An arginine beside a patch of methionine, isoleucine and tyrosine marks this site on a tetratricopeptide repeat-containing protein from Desulfovibrionales. The binder is an antibody Fv. All structures and changes in binding described here are computed, not measured.

Target: MNLQRQHRETLLILGYMYLRMGELERAGRLFAALIAASGERTGSSGTPALDFLDRLAHASMAMVDLERDDPGAALDNLHKAMDGRVLSSREAALHLLRARALWRQDRREEARQAVDAFIGLGGRLDGGQSDGEAKSALSAKSGTRA

Starting Fv: VH: QVQLQESGPGLVKPSETLSLTCTVSGGSISERISLWGWIRQPPGKGLEWIGSILYTGLTKYNPSLKSRVTISVDTSKNQFSLKMNSMTAADTAVYYCARQLLKIRWDYPFPLDGYFDYWGQGTLVTVSS VL: QSALTQPPSVSGAPGQRVAISCTGSSALFRRLGGIHWYQQLPRTAPKLLIYGNDKRPSGVPDRFSGSQSGTSASLVITGLQPEDEADYFCQSEDLISIIQVFGTGTKVTVL

A model of the two together, with the target as the first chain:
């Protein structure tokens, strides 16, 4: 018995602070530890569902994965953060991250569909640097890129 | 309850360096995961963030001030400090130290931006020859 | 450059409702990370009033409420009292650049 909810919250906050300050390796190690602890908890207890903190750790790790230019890992983590749920408008940003990862893998139609989902949840593209891949996906012609 | 107190000179000559210290009591700078910030307010004007520091020494600065600002932390004294070089009359302001707390929102997939939950009383710094 | 704009002043009689707007670029509001509000009584330090758009810290009366919609946030004071006469500032962070942005400030006058 070792990872209490309060300790998981503290580690998430610390990882987020490192991520915000550009300390990607430190942030990544903290989120990876939280994700590893999640696997032990869900696997050993027989509990199948991720809780909110598990999903937040995966969403945060996807941000690290994108900054490391690892879109495959980002997509795996985003799948866990979404966890088969119907997303709320507050969660629209998960689709924006997904669009960025898909674009980097040259999966242009899927990236466009992710941008459409982001917009459908009330998201807006404003031309910021993080939106550049999403704007490219939105403007790409269907079927013209191989 | 965490309390913050600014200390340092109230008068600085033009071109000289301002040096302020914030002493934290009722809690430890390293006890919680927080940022520790400096904010200033020219008389009758709004608030301007100067910079923030993590207890590990990692800093973030307002880009408009970055070239002349240094923030440091001394966890053994439970203090953090501000140095600002090349002071001018435009730098006359009340200087505040504050704790910047991050909170996880349970209905949101990403942590919230930080907010300043505890403030020092402020110290007026006048830049005058 | 990111900015949060507030009206310079609002006024109301005791018992009335006043609202203070805070508007900015979509970059400051897209994160939905929250708008925070501070009350600054004359010659005092700012005090946290609202965090995360709509949360009140312990000790803040429930006549203060906050909301956010689109690129605008609002602080509402119901049942306006003489002690509410103060300056009010909103605040947000640009998460990408990690710049703390304070609003231009609003003076509330109680008539």
């Amino acid at each position: 018995m070792n990872l209490q909810r309060q300790h998981r919250e503290t580690l998430l906050i610390l990882g987020y602070m490192y991520l915000r300050m550009g300390e990607l390796e430190r942030a990544g190690r903290l989120f990876a530890a939280l994700i590893a602890a999640s696997g032990e908890r869900t696997g050993s207890s027989g509990t199948p569902a991720l809780d909110f903190l598990d999903r937040l750790a995966h969403a945060s790790m996807a941000m690290v994965d994108l900054e490391r230019d690892d879109p495959g890992a980002a997509l795996d983590n985003l799948h866990k953060a979404m966890d088969g749920r119907v997303l709320s408008s507050r969660e629209a940003a998960l689709h924006l991250l997904r669009a960025r990862a898909l674009w980097r893998q040259d999966r242009r139609e899927e990236a466009r569909q992710a941008v459409d989902a982001f917009i459908g949840l009330g998201g807006r593209l404003d031309g910021g640097q993080s939106d550049g891949e999403a704007k490219s996906a939105l403007s790409a012609k269907s079927g013209t890129r191989a | 309850q965490v309390q913050l107190q600014e200390s340092g000179p109230g008068l600085v000559k033009p071109s000289e360096t301002l040096s302020l210290t914030c002493t934290v009591s009722g809690g430890s700078i390293s006890e919680r995961i927080s940022l520790w910030g400096w904010i200033r307010q020219p008389p009758g004007k709004g608030l301007e963030w100067i910079g923030s520091i993590l207890y590990t020494g990692l800093t973030k600065y307002n880009p408009s001030l970055k070239s002349r600002v240094t923030i440091s932390v001394d966890t053994s004294k439970n203090q953090f400090s501000l140095k600002m070089n090349s002071m001018t009359a435009a730098d006359t302001a009340v200087y505040y130290c504050a704790r910047q707390l991050l909170k996880i929102r349970w209905d949101y997939p990403f942590p919230l931006d930080g907010y300043f939950d505890y403030w020092g009383q402020g110290t007026l710094v006048t830049v005058s020859s | 450059q990111s900015a949060l704009t507030q009206p310079p002043s609002v006024s109301g009689a005791p018992g009335q409702r006043v609202a203070i707007s805070c508007t900015g670029s979509s970059a400051l509001f897209r994160r939905l990370g929250g708008i925070h509000w501070y009350q600054q009584l004359p010659r005092t330090a700012p005090k946290l009033l609202i965090y995360g758009n709509d949360k009140r810290p312990s000790g803040v009366p429930d006549r203060f409420s906050g909301s956010q919609s689109g690129t605008s946030a609002s602080l509402v004071i119901t049942g306006l009292q003489p002690e509410d006469e103060a300056d009010y500032f909103c605040q947000s962070e640009d998460l990408i650049s990690i710049i703390q942005v304070f609003g231009t400030g609003t003076k509330v006058t109680v008539l």

Binder residues are labelled HC (heavy chain) or LC (light chain) and numbered sequentially along each chain; unlabelled residues are the target's. Each variant is compared with the baseline, the best design so far.

## Variant 1

If the binder takes on HC Arg105Pro, HC Tyr108Arg and LC Leu32Glu, its engagement with the target is expected to suffer. In the baseline, both HC residues lie in CDR-H3 near Arg90, while LC Leu32 has no lasting contact. The variant cannot be placed reliably, and no single mutation can be blamed.

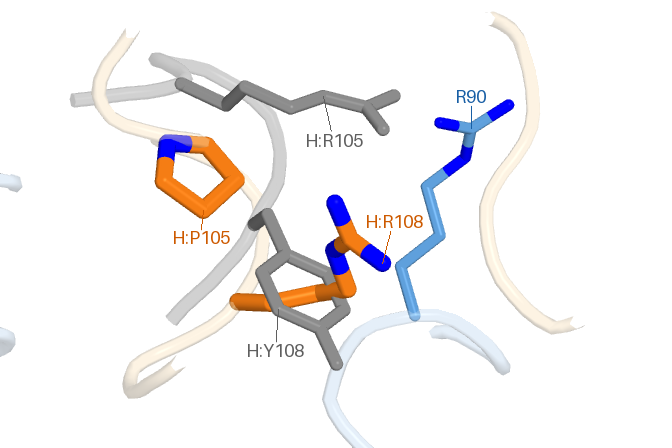
HC Tyr108Arg and HC Arg105Pro near Arg90, with old side chains gray, new ones orange and target residues blue. Only one of the repeated predictions is pictured each time, with dashes for its possible hydrogen bonds; only those that persist from model to model count as bonds in the text.

## Variant 2

HC Leu112Glu makes predicted binding weaker. This CDR-H3 leucine only grazes Tyr16, and the glutamate's placement is uncertain. A charge may be poorly accommodated here.

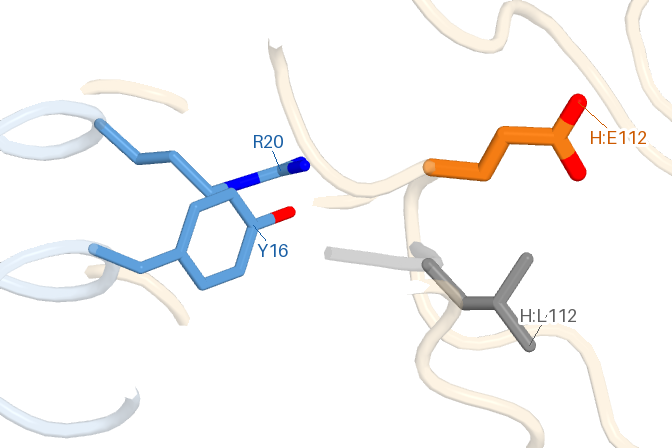
HC Leu112Glu with Tyr16 and Arg20.

## Variant 3

Under HC Leu102Val, HC Arg105Ser and HC Leu112Glu, modelled binding is worse. These CDR-H3 mutations shorten a side chain resting on Ile13 and Met17, remove a positive charge near Arg90 and repeat the glutamate of variant 2. No dependable structure emerges, but that glutamate could explain the loss alone.

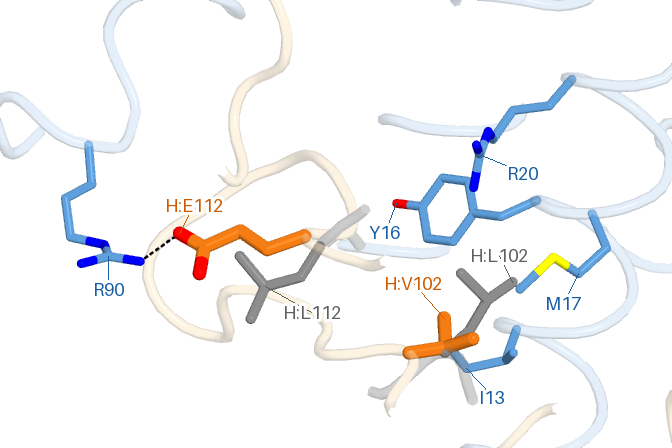
HC Leu102Val and HC Leu112Glu with Ile13, Tyr16, Met17, Arg20 and Arg90.

## Variant 4

Engineered into the baseline, HC Ser34Asp, HC Tyr108Thr and LC Ser26Thr loosen predicted binding. Originally, HC Ser34 brushes Met17, HC Tyr108 skims Phe52 and Arg90, and LC Ser26 has no stable target partner. With the new complex unresolved, these light contacts do not explain the result.

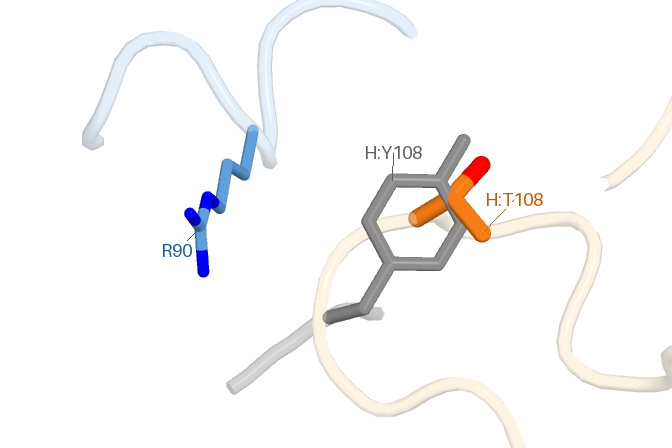
HC Tyr108Thr with Arg90.

## Variant 5

For this binder, HC Leu102Arg is predicted to hinder binding. The leucine lies against Ile13 and Met17. The arginine cannot be located with confidence, but its long, charged side chain probably suits that nonpolar helix face poorly.

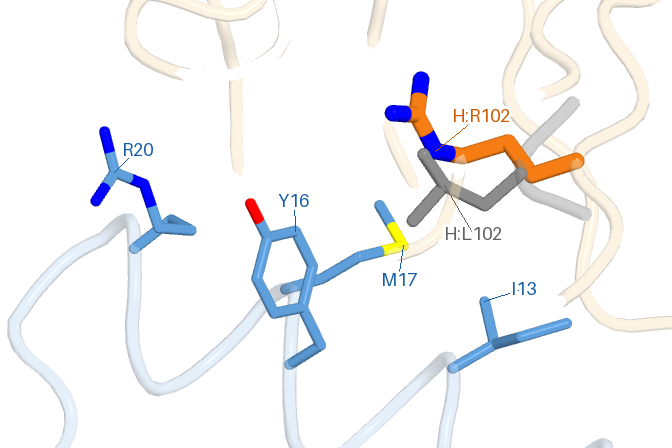
HC Leu102Arg with Ile13, Tyr16, Met17 and Arg20.

## Variant 6

With HC Leu35Gly in place, computed binding is weaker than for the baseline. This CDR-H1 leucine covers Met17 and Met21, one helical turn apart. Glycine presumably forfeits that packing and may loosen the loop, though the bound geometry is uncertain.

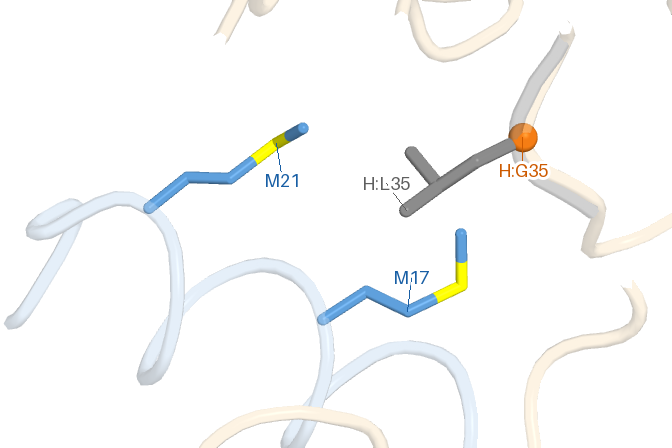
HC Leu35Gly, overlaid on the baseline pose, with Met17 and Met21.

## Variant 7

If the binder takes on HC Leu112Ile, its engagement is expected to be preserved. Whether the faint Tyr16 contact survives is unclear, as no reliable complex results. The contrast with glutamate suggests a preference for nonpolar character. The baseline keeps leucine.

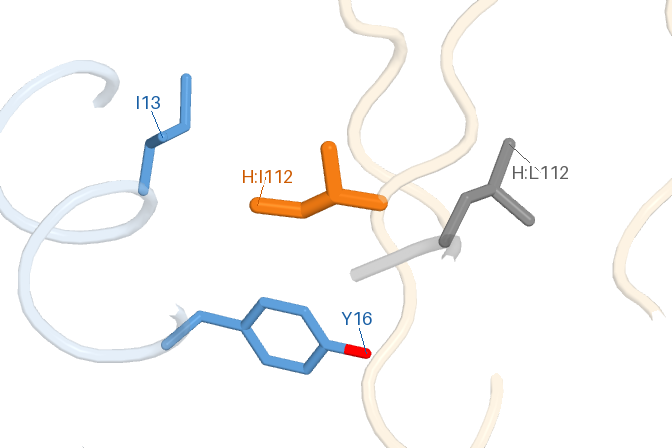
HC Leu112Ile with Ile13 and Tyr16.

## Variant 8

Together, HC Ser34Tyr, HC Tyr108Gly and HC Phe110Gly make predicted binding weaker. The first two positions touch the target only lightly, whereas HC Phe110 nestles among Ala59, Met63, Ala93, Leu94 and Leu97. Emptying that hydrophobic pocket is a plausible cause, but the mutation is not isolated and the variant's pose is unsettled.

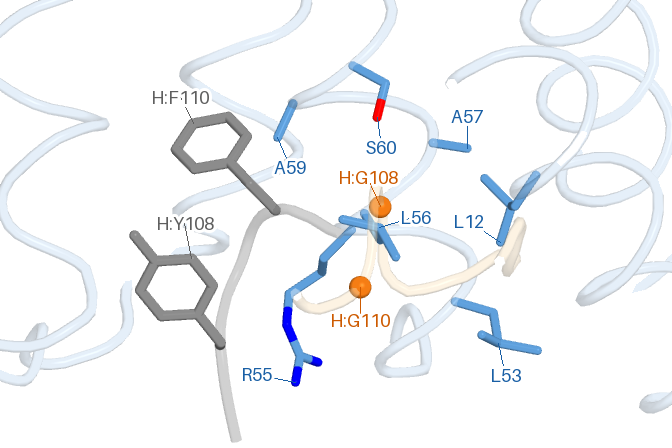
HC Phe110Gly and HC Tyr108Gly, overlaid on the baseline pose, with Leu12, Leu53, Arg55, Leu56, Ala57, Ala59 and Ser60.

## Variant 9

Under HC Ile104Ala, modelled binding is essentially unaffected. The CDR-H3 isoleucine meets Glu9, Leu12 and Ile13; alanine retains only Ile13. HC Trp106 picks up Leu12 and Ile13, perhaps compensating, while HC Leu35 loses Met17 and LC Arg30 stops packing against Asp126. The mutation is not retained.

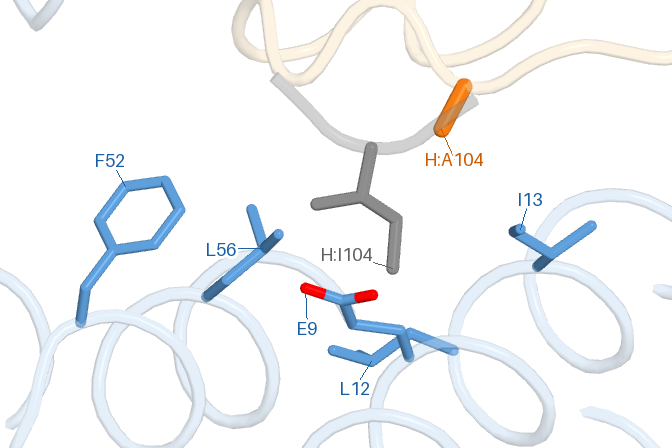
HC Ile104Ala with Glu9, Leu12, Ile13, Phe52 and Leu56.

## Variant 10

Introduced into the baseline, HC Leu102Ala loosens predicted binding. No trustworthy structure is available, but a methyl group is probably too short to replace leucine against Ile13 and Met17. Taken with the arginine result, this suggests that both bulk and hydrophobicity matter.

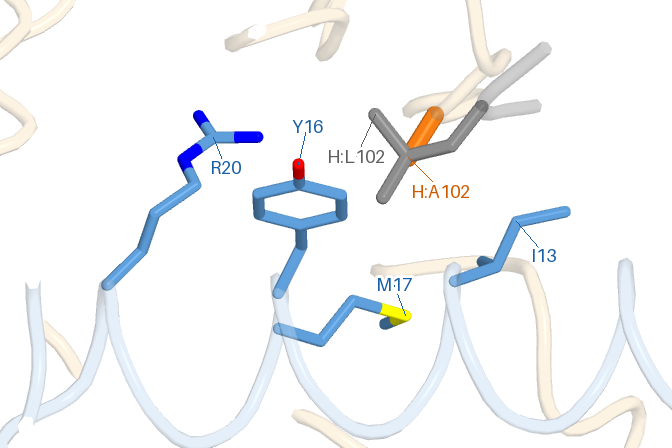
HC Leu102Ala with Ile13, Tyr16, Met17 and Arg20.

## Variant 11

For this binder, HC Arg32Ser, HC Trp106Glu and LC Asp94Gly together are predicted to help binding. In CDR-H3, the tryptophan lies against Glu9, Phe52 and Leu53; glutamate keeps Phe52 and adds a salt bridge to Arg5. LC Gly94 in CDR-L3 forms a backbone hydrogen bond to Arg20, where aspartate has no persistent contact. HC position 32 stays disengaged. Elsewhere, HC Ile104 gains Phe52 and HC Leu35 loses Met17.

The new polar contacts plausibly drive the gain, although their contributions cannot be separated. All three mutations enter the baseline.

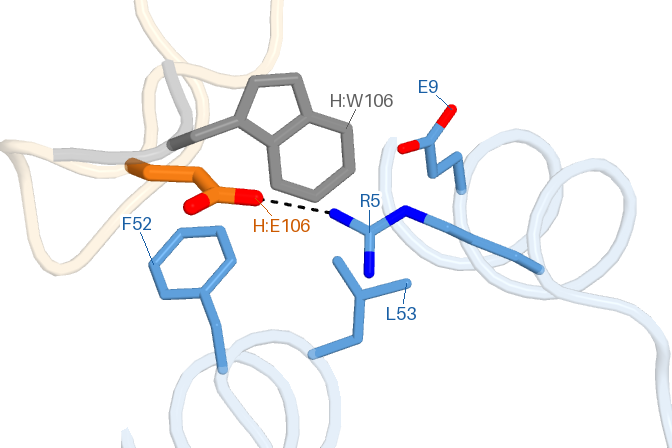
HC Trp106Glu with Arg5, Glu9, Phe52 and Leu53.

## Variant 12

With HC Leu35Trp in place, computed binding is weaker than for the new baseline. Tryptophan reaches both Met17 and Met21, where leucine now meets only Met21. However, the binder shifts: HC Phe110 gains Ala93, and HC Glu106 loses its bridge to Arg5. The larger ring may buy local packing at the expense of that charge pair.

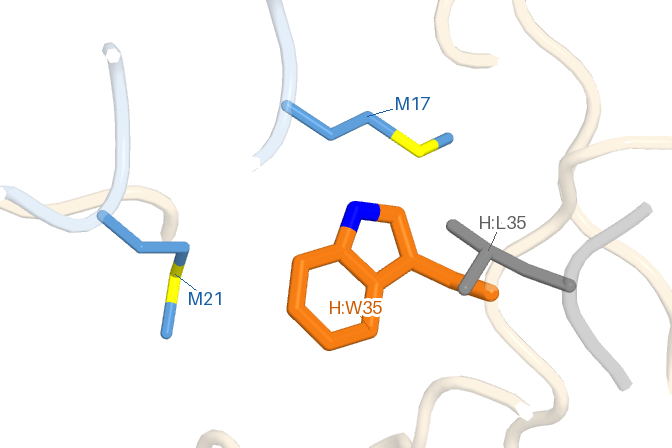
HC Leu35Trp with Met17 and Met21.

## Variant 13

If the binder takes on HC Tyr108Glu, its engagement is expected to hold steady. Packing against Arg90 gives way to a salt bridge with it, and HC Asp113 pairs with Arg20. Lost packing and the cost of desolvating charges may offset these bridges. The baseline is unchanged.

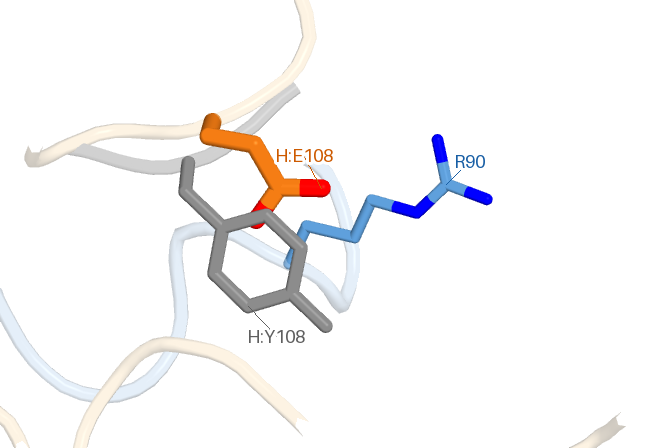
HC Tyr108Glu with Arg90.

## Variant 14

HC Leu102Ile, HC Tyr108Gly and LC Phe29Thr make predicted binding little different. Isoleucine keeps Ile13 but gives up Tyr16 and Met17, glycine only skims Phe52 and Arg90, and LC position 29 has no regular contact either way. A nonpolar residue of leucine's size appears adequate at HC position 102, at least in this combination. None is carried forward.

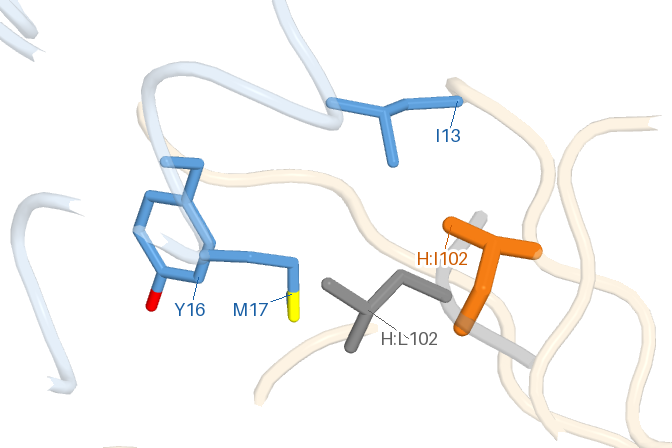
HC Leu102Ile with Ile13, Tyr16 and Met17.

## Variant 15

Under HC Pro111Val, modelled binding is about the same. Valine loses the CDR-H3 proline's contact with Tyr16, but the binder resettles and HC Leu112 takes it over. Likewise, Met17 passes from HC Ile33 to HC Leu35, and Leu94 from HC Pro109 to HC Phe110. These exchanges seem to balance, and proline stays.

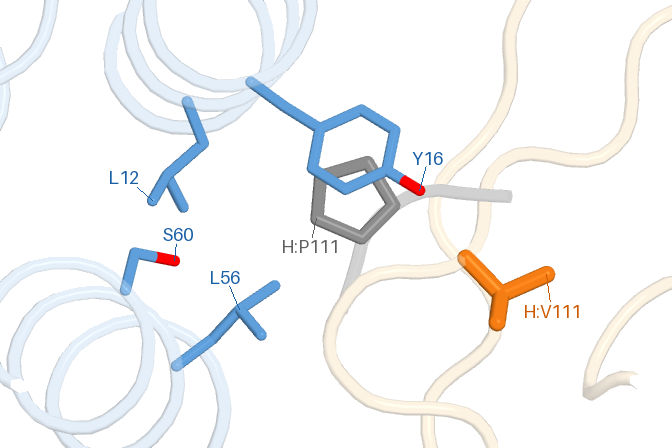
HC Pro111Val with Leu12, Tyr16, Leu56 and Ser60.

## Variant 16

Engineered into the baseline, HC Glu106Ile greatly loosens predicted binding. Glutamate pairs with Arg5 and leans on Phe52, while the isoleucine variant yields no convincing complex. Isoleucine cannot form the salt bridge, which supports an important role for that interaction in this baseline.

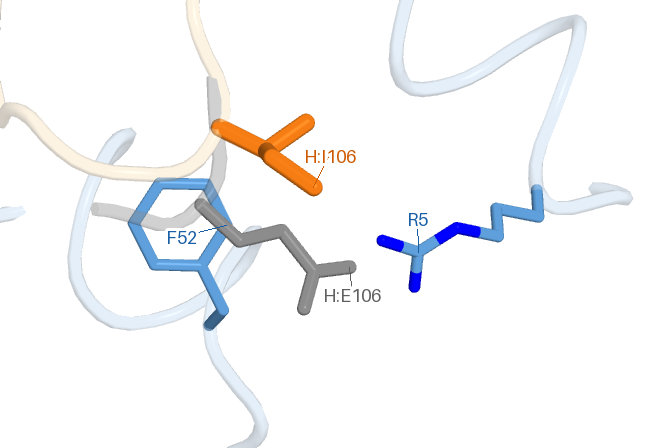
HC Glu106Ile with Arg5 and Phe52.

## Variant 17

For this binder, HC Arg105Ser is predicted to help binding greatly. Arginine and serine both merely graze Phe52, so local contacts do not explain the gain. The binder repositions, bringing HC Phe110 onto Leu94, HC Asp113 into a salt bridge with Arg20, and LC Ser26 into a backbone hydrogen bond with Asp126.

Removing a positive charge may ease the approach to this arginine-rich site. In variant 3, the accompanying mutations or the earlier baseline may have hidden the benefit. The serine is kept.

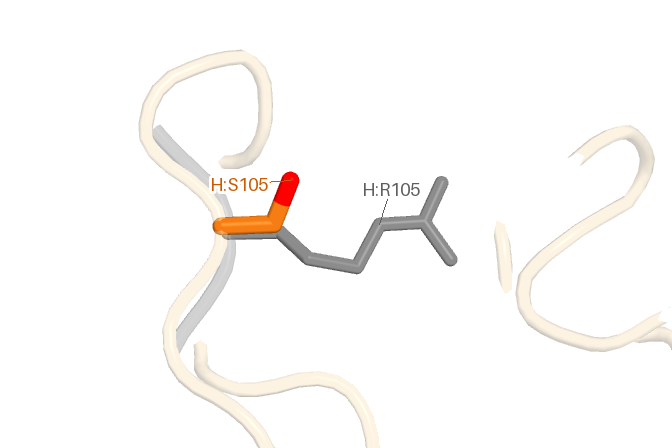
HC Arg105Ser, with no target residue close enough to be drawn.

## Final design and site preferences

The best design is variant 17, which carries HC Arg32Ser, HC Arg105Ser, HC Trp106Glu and LC Asp94Gly. Its interface is confidently modelled, and its predicted binding is far better than that of the starting Fv.

Final Fv: VH: QVQLQESGPGLVKPSETLSLTCTVSGGSISESISLWGWIRQPPGKGLEWIGSILYTGLTKYNPSLKSRVTISVDTSKNQFSLKMNSMTAADTAVYYCARQLLKISEDYPFPLDGYFDYWGQGTLVTVSS VL: QSALTQPPSVSGAPGQRVAISCTGSSALFRRLGGIHWYQQLPRTAPKLLIYGNDKRPSGVPDRFSGSQSGTSASLVITGLQPEDEADYFCQSEGLISIIQVFGTGTKVTVL

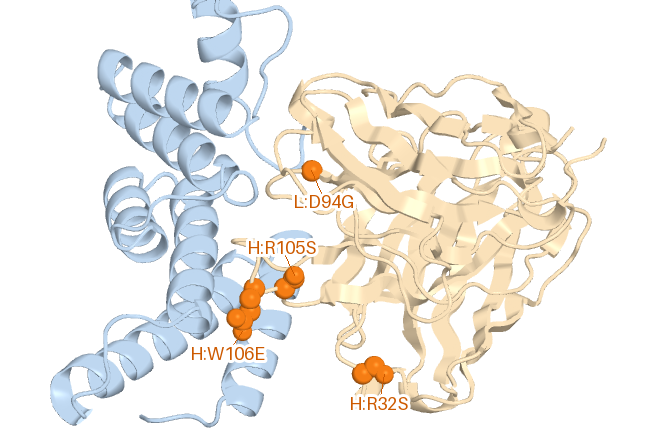
The final complex, with the target pale blue, the binder pale orange and side chains that differ from the start as orange spheres.

The predictions favor a hydrophobic center of well-fitted side chains. HC Ile33, HC Leu35, HC Leu54, HC Leu58, HC Leu102 and LC Ile98 cover the helix from Ile13 to Met21, while HC Phe110 sits among Tyr16, Ala59, Met63, Leu94 and Leu97. Medium-sized aliphatic residues suit HC positions 35, 102 and 112. HC positions 104, 108 and 111 each tolerate at least one substitution.

Around that center, the predictions favor acidic partners for the target's arginines: HC Glu106 for Arg5, HC Asp107 for Arg90, and HC Asp113 and LC Glu93 for Arg20. The Arg5 pair has the most direct support, and an extra bridge does not always help. Small, neutral serine is preferred to arginine at HC position 105.

The changes to avoid, by these predictions, are charge at HC positions 102 and 112, alanine at HC position 102, very small or very large residues at HC position 35, a nonpolar replacement for HC Glu106 and, less certainly, removal of the HC Phe110 ring.